Interviewer: The target is a Uma2 family endonuclease from Cyanophyceae, possibly one domain of it: MLSPDLKIALPTTDELPCSDDTPVDNEDQNFLPNVLLFLLSSIWANRMDWFFGVDMAVYHTTGVNPRVPVVPDGFLSVGVERKKGGKSRRSYAVWEENDVVPILTLEIVSHTPGGEYDEKLAIYNKLGVLYYVIYNPEYWRRDEHQPFEVYKLVNGNYQLQIGEPYWMPEIGLGIGRYQGVIGGIPQELRRC

The starting binder is a nanobody: QVQLVESGGGLVQAGGSLRLSCAASGRTFLINLMGWFRQAPGKERESVAAISASSGSTHYADSVKGRFTISRDNSKNTVYLQMNSLKPEDTAVYYCAALAKIDYDSKDKENYWGQGTQVTVSS

Predicted complex (target, then binder):
């Protein structure tokens, strides 16, 4: 519920923590997000308008306190600088990114539930994240969900998508368990 | 900051095996993840396999699962790709790649690539 007038008082990423101090539940929790970053770095090697964060705080103004971030296991933004001033980001503050929110967030479910199906789903809905991906290969029976789920924000509500690999036209990529990311911007469009 | 050198490519008959090696040098403590990509003529570069520098966790493309194995030397500067049951469609230039974790003010590259090694599988 923050108005535009509060943007003048918003903290900078130099003032904000890189993460929210929540311990990583599993040392391998960053593995899959790093594989996705690895794949994206190959597919989009010639693009400078994207960013993929791994276990990085996303600061936003859709809550009551802009100093309280959400920390996705992975997230993708498009239409932002690949590196700000030639440097890696410390964290991702939406107001420092021309109000560009991540287009995709990824959560990997661990043995300790982290609100992936309720609290984080609501946060990403409010934030306007177009695609929310939940990967739950070990605890899907406990949580009563599928091991791999993609939610798309449609008219203010997340709708579970069907199909794997799932094609995300707004991003120009497919996502699935076997290859992580499929394709890129199709060369066919440029030839046409 | 990091240099990668591939070896072990060559010509092999279908059904055969090859082992690729990738030696990393320089500031190797920065490496977060290492892996292999391949590119066949007229095709896009595709991922093959990846291994975590810290935990040893592995990831494989569906097209190579069960046939290829990625591993690390315990001395930690060399990654191997054991390629078994090779098929003509595995013919490509294979590139070693590394993802580096860098500090937030660093101008270091996140990605490093080898020069590639040719693998040709005859039918």
């Amino acid at each position: 519920m923050l108005s535009p007038d509060l943007k003048i008082a918003l903290p900078t990423t130099d003032e904000l923590p890189c993460s929210d101090d929540t311990p990583v539940d599993n040392e391998d929790q960053n593995f899959l997000p790093n594989v996705l970053l690895f794949l994206l770095s190959s597919i989009w090697a010639n693009r400078m308008d994207w960013f993929f964060g791994v276990d990085m705080a996303v600061y936003h103004t859709t809550g009551v306190n802009p100093r309280v971030p959400v920390v996705p296991d992975g997230f993708l933004s498009v239409g932002v600088e690949r590196k700000k001033g030639g440097k890696s980001r410390r964290s991702y503050a939406v107001w420092e990114e021309n109000d560009v929110v991540p287009i995709l967030t990824l959560e990997i479910v661990s043995h300790t539930p982290g609100g992936e199906y309720d609290e984080k789903l609501a946060i990403y809905n409010k934030l306007g994240v177009l695609y929310y991906v939940i990967y739950n290969p070990e605890y899907w029976r406990r949580d009563e969900h599928q091991p791999f789920e993609v939610y798309k924000l449609v008219n203010g509500n997340y709708q579970l998508q069907i199909g794997e690999p799932y094609w995300m036209p707004e991003i120009g990529l497919g996502i699935g368990r076997y290859q992580g990311v499929i394709g890129g911007i199709p060369q066919e469009l440029r030839r046409c | 900051q990091v240099q990668l050198v591939e070896s072990g490519g060559g010509l092999v008959q279908a059904g055969g095996s090859l082992r690729l090696s990738c030696a990393a040098s320089g500031r190797t403590f920065l490496i977060n993840l290492m892996g292999w990509f391949r590119q066949a003529p007229g095709k896009e570069r595709e991922s093959v396999a990846a291994i975590s520098a810290s935990s040893g966790s592995t990831h494989y493309a569906d097209s190579v699962k069960g046939r290829f194995t990625i591993s690390r030397d315990n001395s930690k500067n060399t990654v191997y790709l054991q390629m078994n049951s090779l098929k003509p469609e595995d013919t490509a230039v294979y590139y070693c790649a590394a993802l580096a974790k860098i500090d937030y003010d660093s101008k270091d590259k996140e990605n490093y690539w080898g020069q590639g090694t040719q693998v040709t599988v005859s039918s």

How does it sit?

Designer: Structures and binding changes here all come from a computer model's assessment of predicted interfaces, not from measurements. Numbering runs sequentially along each chain, without an antibody scheme. The binder's Leu33, Phe37, Ser52, Ala97 and Leu99 lie against a helical target surface that includes Phe31, Asn34, Val35, Leu37 and Phe38. CDR3 also reaches the target's loop around Ser88.

Interviewer: The binder's Ser106, in CDR3, only grazes target residues Gly86 to Ser88. Is Ser106→Trp bad news for binding?

Designer: No, predicted binding rises sharply, making this the best design so far. The tryptophan rests on the target's Ser88, Arg89 and Arg90. The pose shifts, and the binder's Lys107 gains a salt bridge to target Asp55, so the benefit may extend beyond the ring itself.

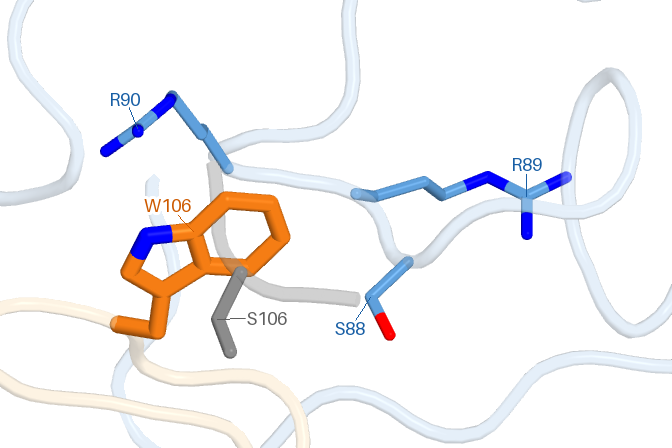
Ser106→Trp by target Ser88, Arg89 and Arg90, with the old binder laid onto the new pose (old side chain gray, new orange, target blue). Each close-up shows one of several predicted models, with close polar atoms joined by dashes; the text counts only contacts that most of the models share.

Interviewer: Tyr104, in CDR3, now has no stable target contact. Would Tyr104→Glu bind less well?

Designer: No, about as well in the model, so it isn't kept. Glutamate finds no steady partner either.

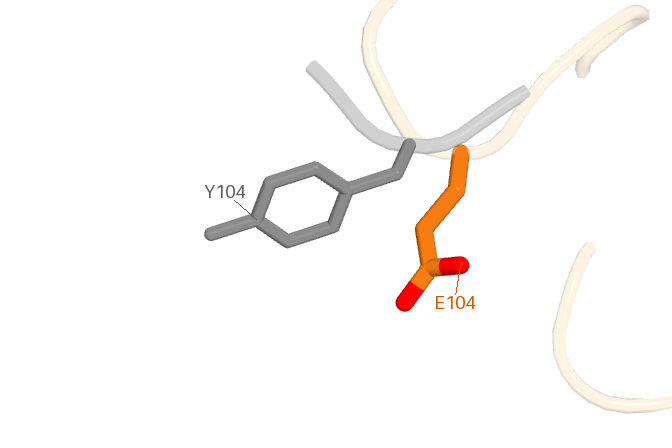
Tyr104→Glu, with no target residue near enough to draw.

Interviewer: CDR1's Leu33 touches the target's Phe31, Asn34, Val35 and Phe38. How would Leu33→Phe change the interaction?

Designer: It is predicted to weaken it greatly. Phenylalanine keeps only Phe31 and Asn34, probably because a rigid ring fits this spot less well than branched leucine.

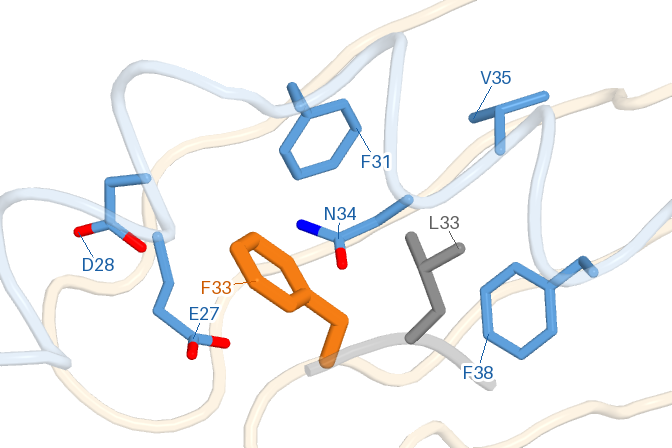
Leu33→Phe among target Phe31, Asn34, Val35 and Phe38.

Interviewer: In CDR2, Ser52 lies against target Phe31, and Ser55 against Glu27. Gain, loss or no change from Ser52→Thr/Ser55→Thr?

Designer: A predicted loss. Thr52 keeps Phe31, while Thr55 just brushes Asp28. The added methyl groups may crowd the loop, but neither mutation can be singled out.

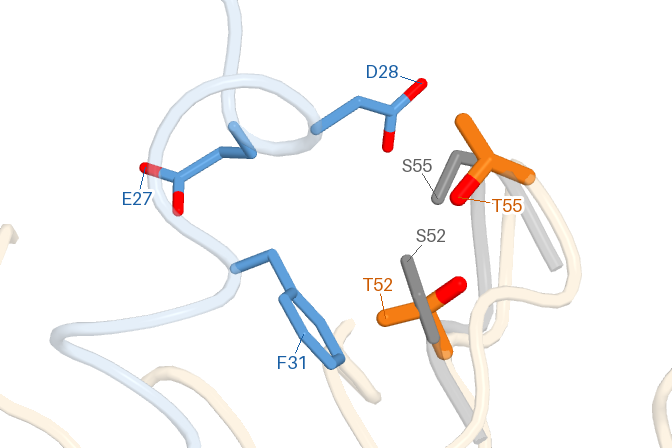
Ser52→Thr/Ser55→Thr near target Glu27, Asp28 and Phe31.

Interviewer: CDR3's Leu99 meets the target's Asn34, Leu37 and Phe38. With Leu99→Trp, would binding get stronger?

Designer: No, it is expected to weaken drastically. The model cannot place this candidate reliably; tryptophan may simply be too bulky against the helix.

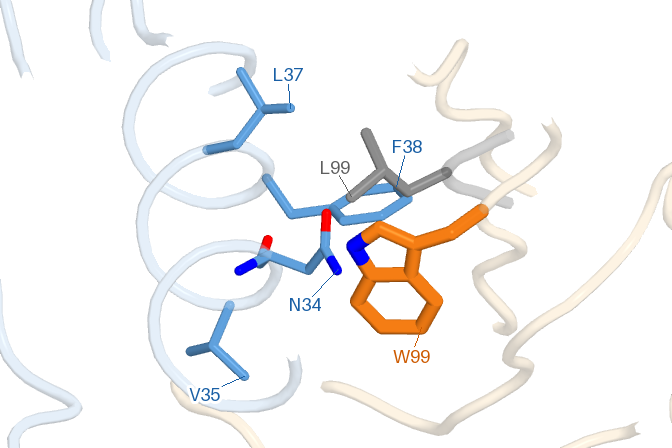
Leu99→Trp by target Asn34, Val35, Leu37 and Phe38.

Interviewer: CDR2's Ser57 contacts target Phe31, and CDR3's Ala98 skims Phe38. Does Ser57→Gly/Ala98→Leu spell trouble?

Designer: Yes, predicted binding suffers badly, and no dependable pose emerges. Glycine could loosen CDR2 or leucine could crowd CDR3; the pair leaves that open.

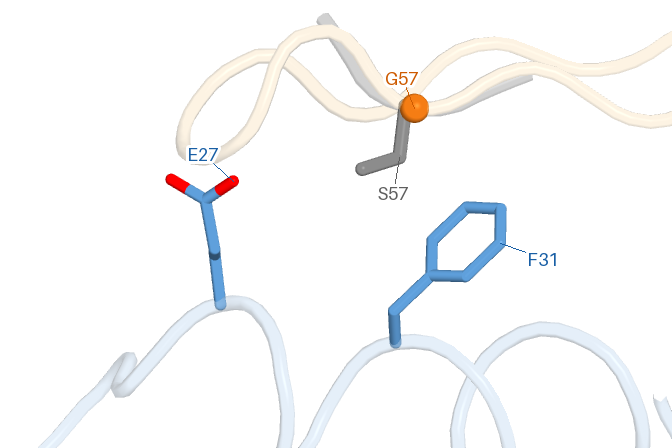
Ser57→Gly near target Glu27 and Phe31, with the variant laid onto the earlier pose.

Interviewer: CDR1's Asn32 hydrogen-bonds to target Asp25. Would Asn32→Val bind less well than the best design so far?

Designer: No, it is predicted to bind better, and it carries forward. Valine gives up that bond and hardly reaches Asn34, while the binder's Asn111 regains a hydrogen bond to target Ser41. Valine's own contacts don't explain the gain.

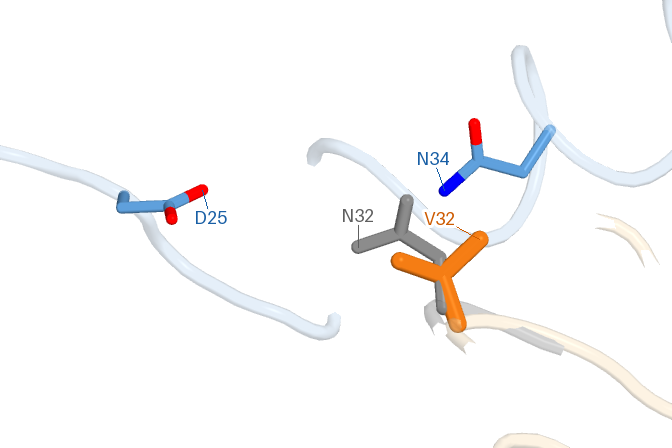
Asn32→Val near target Asp25 and Asn34.

Interviewer: Ser55 now grazes target Asp28. CDR3's Asp108 touches the target's Phe51, Met56 and Ser88 and hydrogen-bonds to Arg89's backbone. What would Ser55→Tyr/Asp108→Trp do?

Designer: It would weaken the modelled interaction. Tyr55 reaches Glu27, and Trp108 meets Phe51, Lys83 and Ser88, but the backbone bond disappears. That loss is a plausible cause, though the tyrosine may contribute.

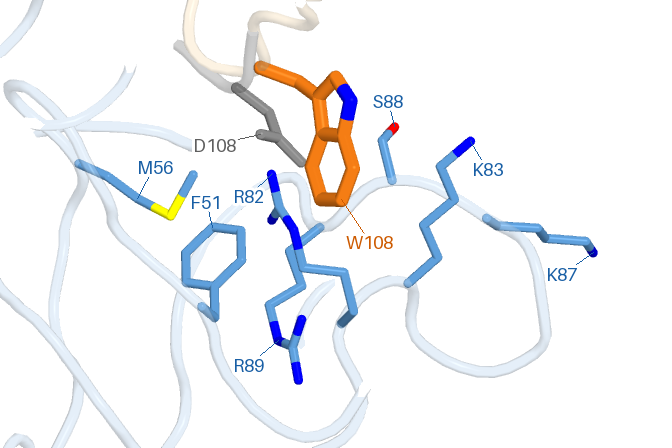
Asp108→Trp among target Phe51, Met56, Lys83, Ser88 and Arg89.

Interviewer: Ser57 still leans on target Phe31. Gain, loss or no change from Ser57→Tyr?

Designer: No real change is predicted, so serine stays. Tyrosine keeps Phe31 and adds Asp28, suggesting there is room here but little reward for filling it.

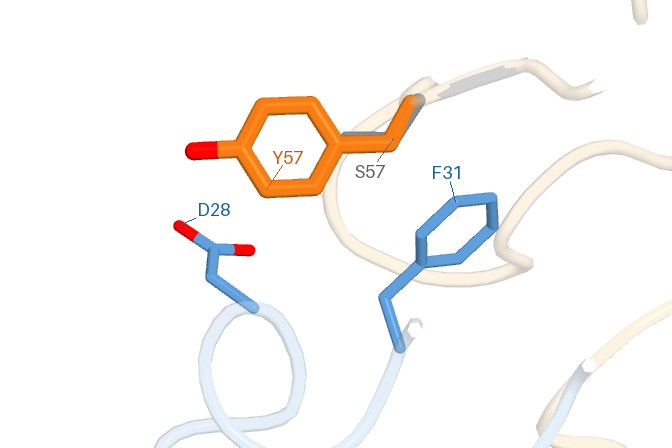
Ser57→Tyr by target Asp28 and Phe31.

Interviewer: Ala97, at the base of CDR3, sits against target Phe38. Would Ala97→Pro strengthen binding?

Designer: No, the model has it weakening. Proline still touches Phe38, but the binder's framework Arg45 loses its hydrogen bond to target Ser42. Proline may distort the backbone supporting the loop.

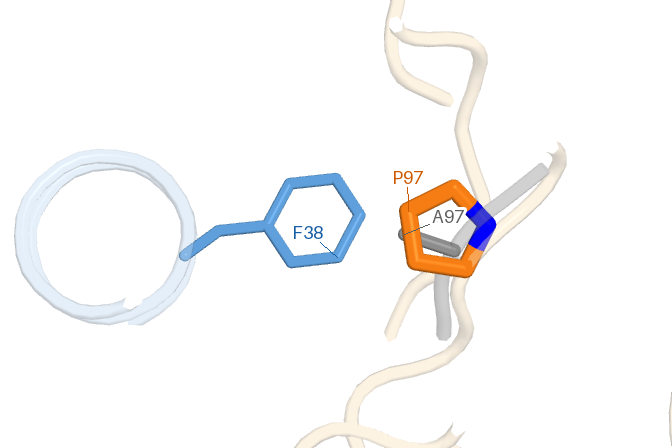
Ala97→Pro against target Phe38.

Interviewer: Back to Ser52, which rests on target Phe31. Is Ser52→Arg bad news?

Designer: Yes, predicted binding falls steeply, although arginine keeps Phe31 and forms a salt bridge with Asp28. The position probably needs a small side chain, which would also fit the threonine candidate.

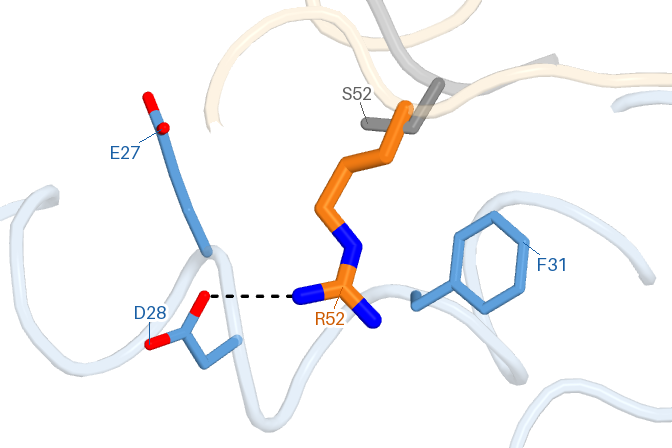
Ser52→Arg near target Glu27, Asp28 and Phe31.

Interviewer: Ser55 makes only glancing contact with target Asp28. Would Ser55→Lys bind less well?

Designer: No, the prediction is about level, and it isn't adopted. Despite the acidic residues nearby, lysine settles on no partner and may just face solvent.

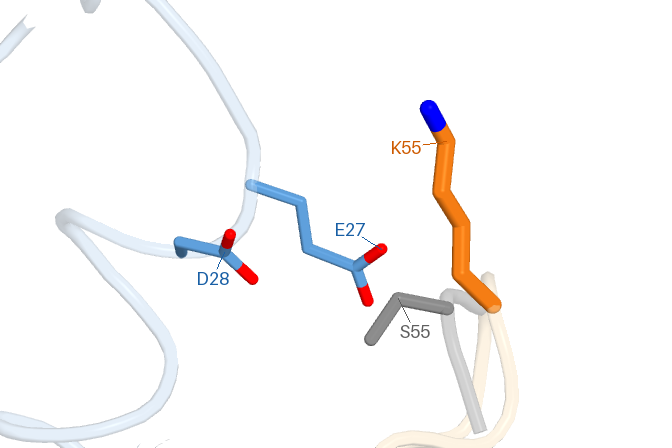
Ser55→Lys near target Glu27 and Asp28.

Interviewer: In CDR3, Trp106 covers the target's Ser88, Arg89 and Arg90, and Asn111 hydrogen-bonds to Ser41. How would Trp106→Ser/Asn111→Met change things?

Designer: The pair strengthens predicted binding, so the best design so far now carries Val32 and Met111, with serine restored at 106. Ser106 has no lasting contact, while Met111 lies on the target's Phe38 and Ser41. A flexible nonpolar chain beside that aromatic ring is a plausible reason, but neither mutation is assessed alone.

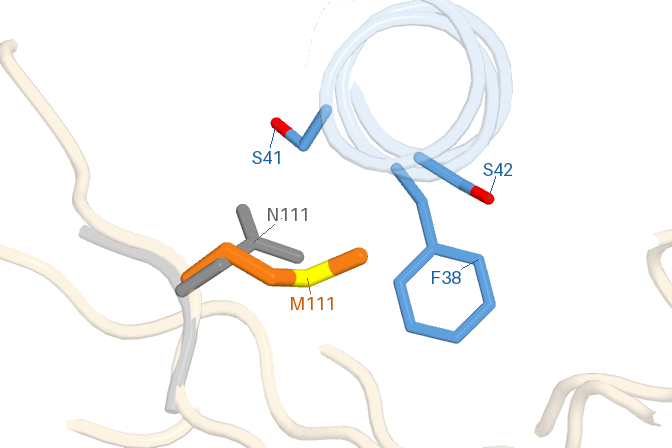
Asn111→Met by target Phe38, Ser41 and Ser42.

Interviewer: CDR1's Gly35 is just within reach of target Phe38, and Ser57 touches Phe31. Gain, loss or no change from Gly35→Met/Ser57→Leu?

Designer: A large predicted loss. Met35 meets Phe38 and Leu57 meets Phe31, but the binder's Ala50 loses Phe38 and Arg45 loses Ser42. Since 57 tolerates tyrosine, crowding at 35 is the likelier cause, though unproven.

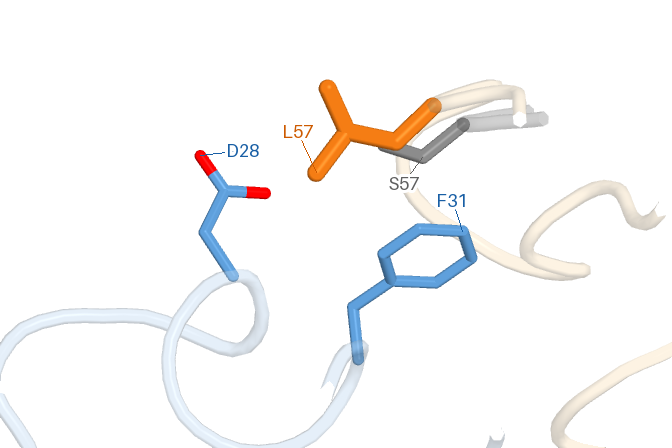
Ser57→Leu near target Asp28 and Phe31.

Interviewer: Leu99 contacts the target's Asn34 and Leu37, while Asp108 touches Phe51 and Ser88 and bonds to Arg89's backbone. Would binding get stronger with Leu99→Tyr/Asp108→Leu?

Designer: No, it is computed to be far weaker. Tyr99 keeps both neighbors, but Leu108 merely brushes Arg89 and Arg90 and cannot make the side-chain hydrogen bond. Bulk at 99 and lost polarity at 108 could both matter.

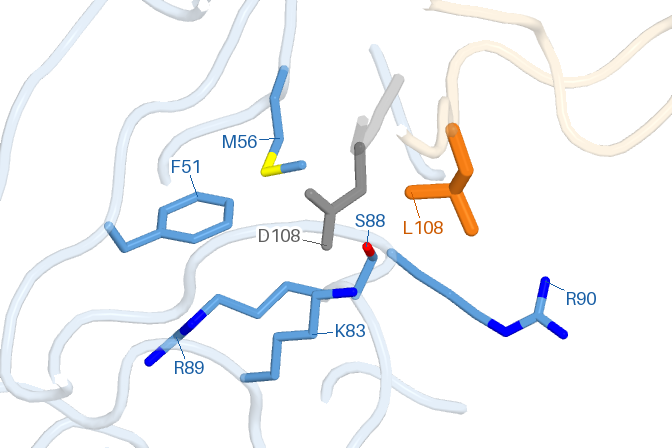
Asp108→Leu near target Phe51, Ser88, Arg89 and Arg90.

Interviewer: Starting from those same Asp108 contacts, is Asp108→Glu bad news?

Designer: No, it is neutral in the model, and aspartate stays. Glutamate preserves Phe51, Ser88 and the bond to Arg89's backbone, suggesting the carboxylate matters more than chain length.

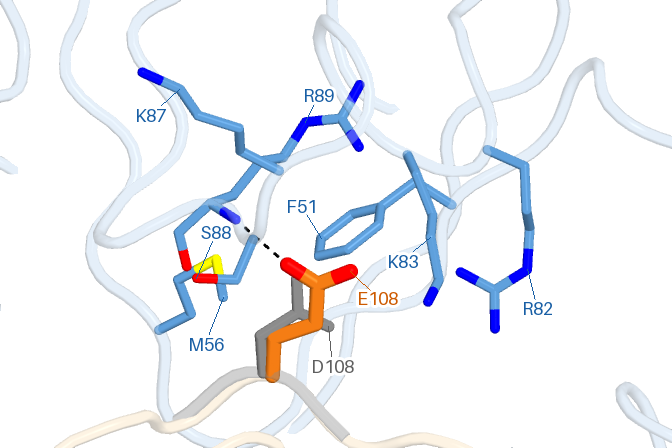
Asp108→Glu among target Phe51, Ser88 and Arg89.

Interviewer: Leu99 lies on the target's Asn34 and Leu37, and CDR3's Ile102 on Ser88. Would Leu99→Pro/Ile102→Pro bind less well?

Designer: Yes, much less well by prediction. The pose moves, Pro99 meets Asn34 and Phe38, and Pro102 makes only faint contacts. Two prolines probably reshape CDR3.

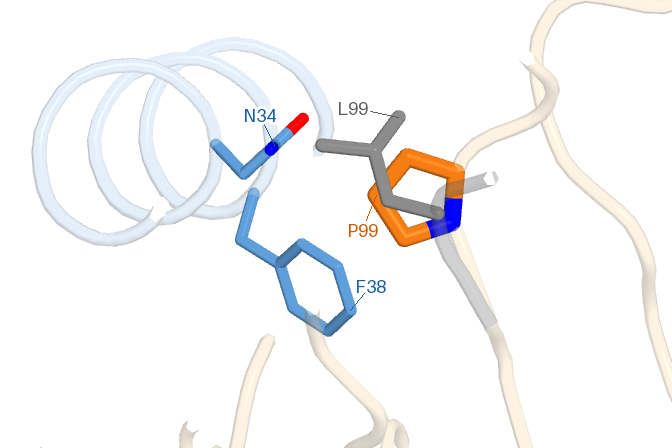
Leu99→Pro by target Asn34 and Phe38, with the old binder laid onto the new pose.

Interviewer: Which design comes out best overall?

Designer: The one with Asn32→Val/Asn111→Met. It is predicted to bind far better than the start, with a confidently modelled interface: QVQLVESGGGLVQAGGSLRLSCAASGRTFLIVLMGWFRQAPGKERESVAAISASSGSTHYADSVKGRFTISRDNSKNTVYLQMNSLKPEDTAVYYCAALAKIDYDSKDKEMYWGQGTQVTVSS

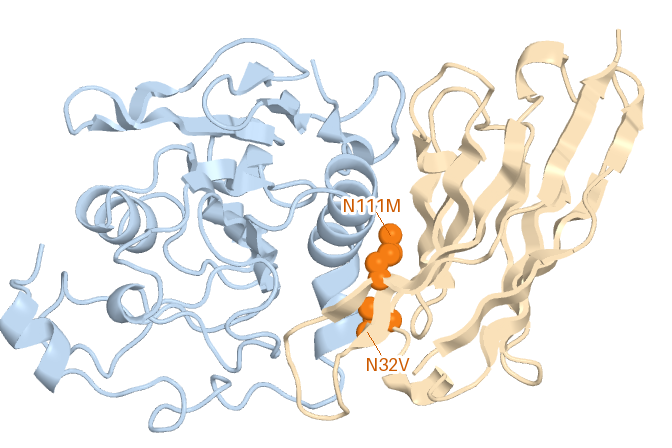
The final complex, target pale blue and binder pale orange, with side chains that differ from the start as orange spheres.

Interviewer: So what does this target want from a binder?

Designer: The predictions favor close, modestly sized packing along the target's helical surface from Phe31 to Ser42. On the binder, that means leucine at 33 and 99, small residues at 52 and 97, and probably glycine at 35 and methionine at 111, with framework Phe37 and Trp113 alongside. Valine outperforms asparagine at 32.

Polar contacts surround that patch: the binder's Arg45 with target Ser42, Lys107 with Asp55, Lys109 with Glu27, and an acidic side chain at 108 with Arg89's backbone. Positions 55, 57 and 104 each tolerate a substitution without benefit, and tryptophan at 106 helps the starting design but proves dispensable alongside Met111.

The predictions argue against aromatic rings at 33 and 99, bulk at 52, prolines at the CDR3 positions tried, and probably nonpolar replacements at 108. An added contact, even a salt bridge, is no guarantee of better predicted binding.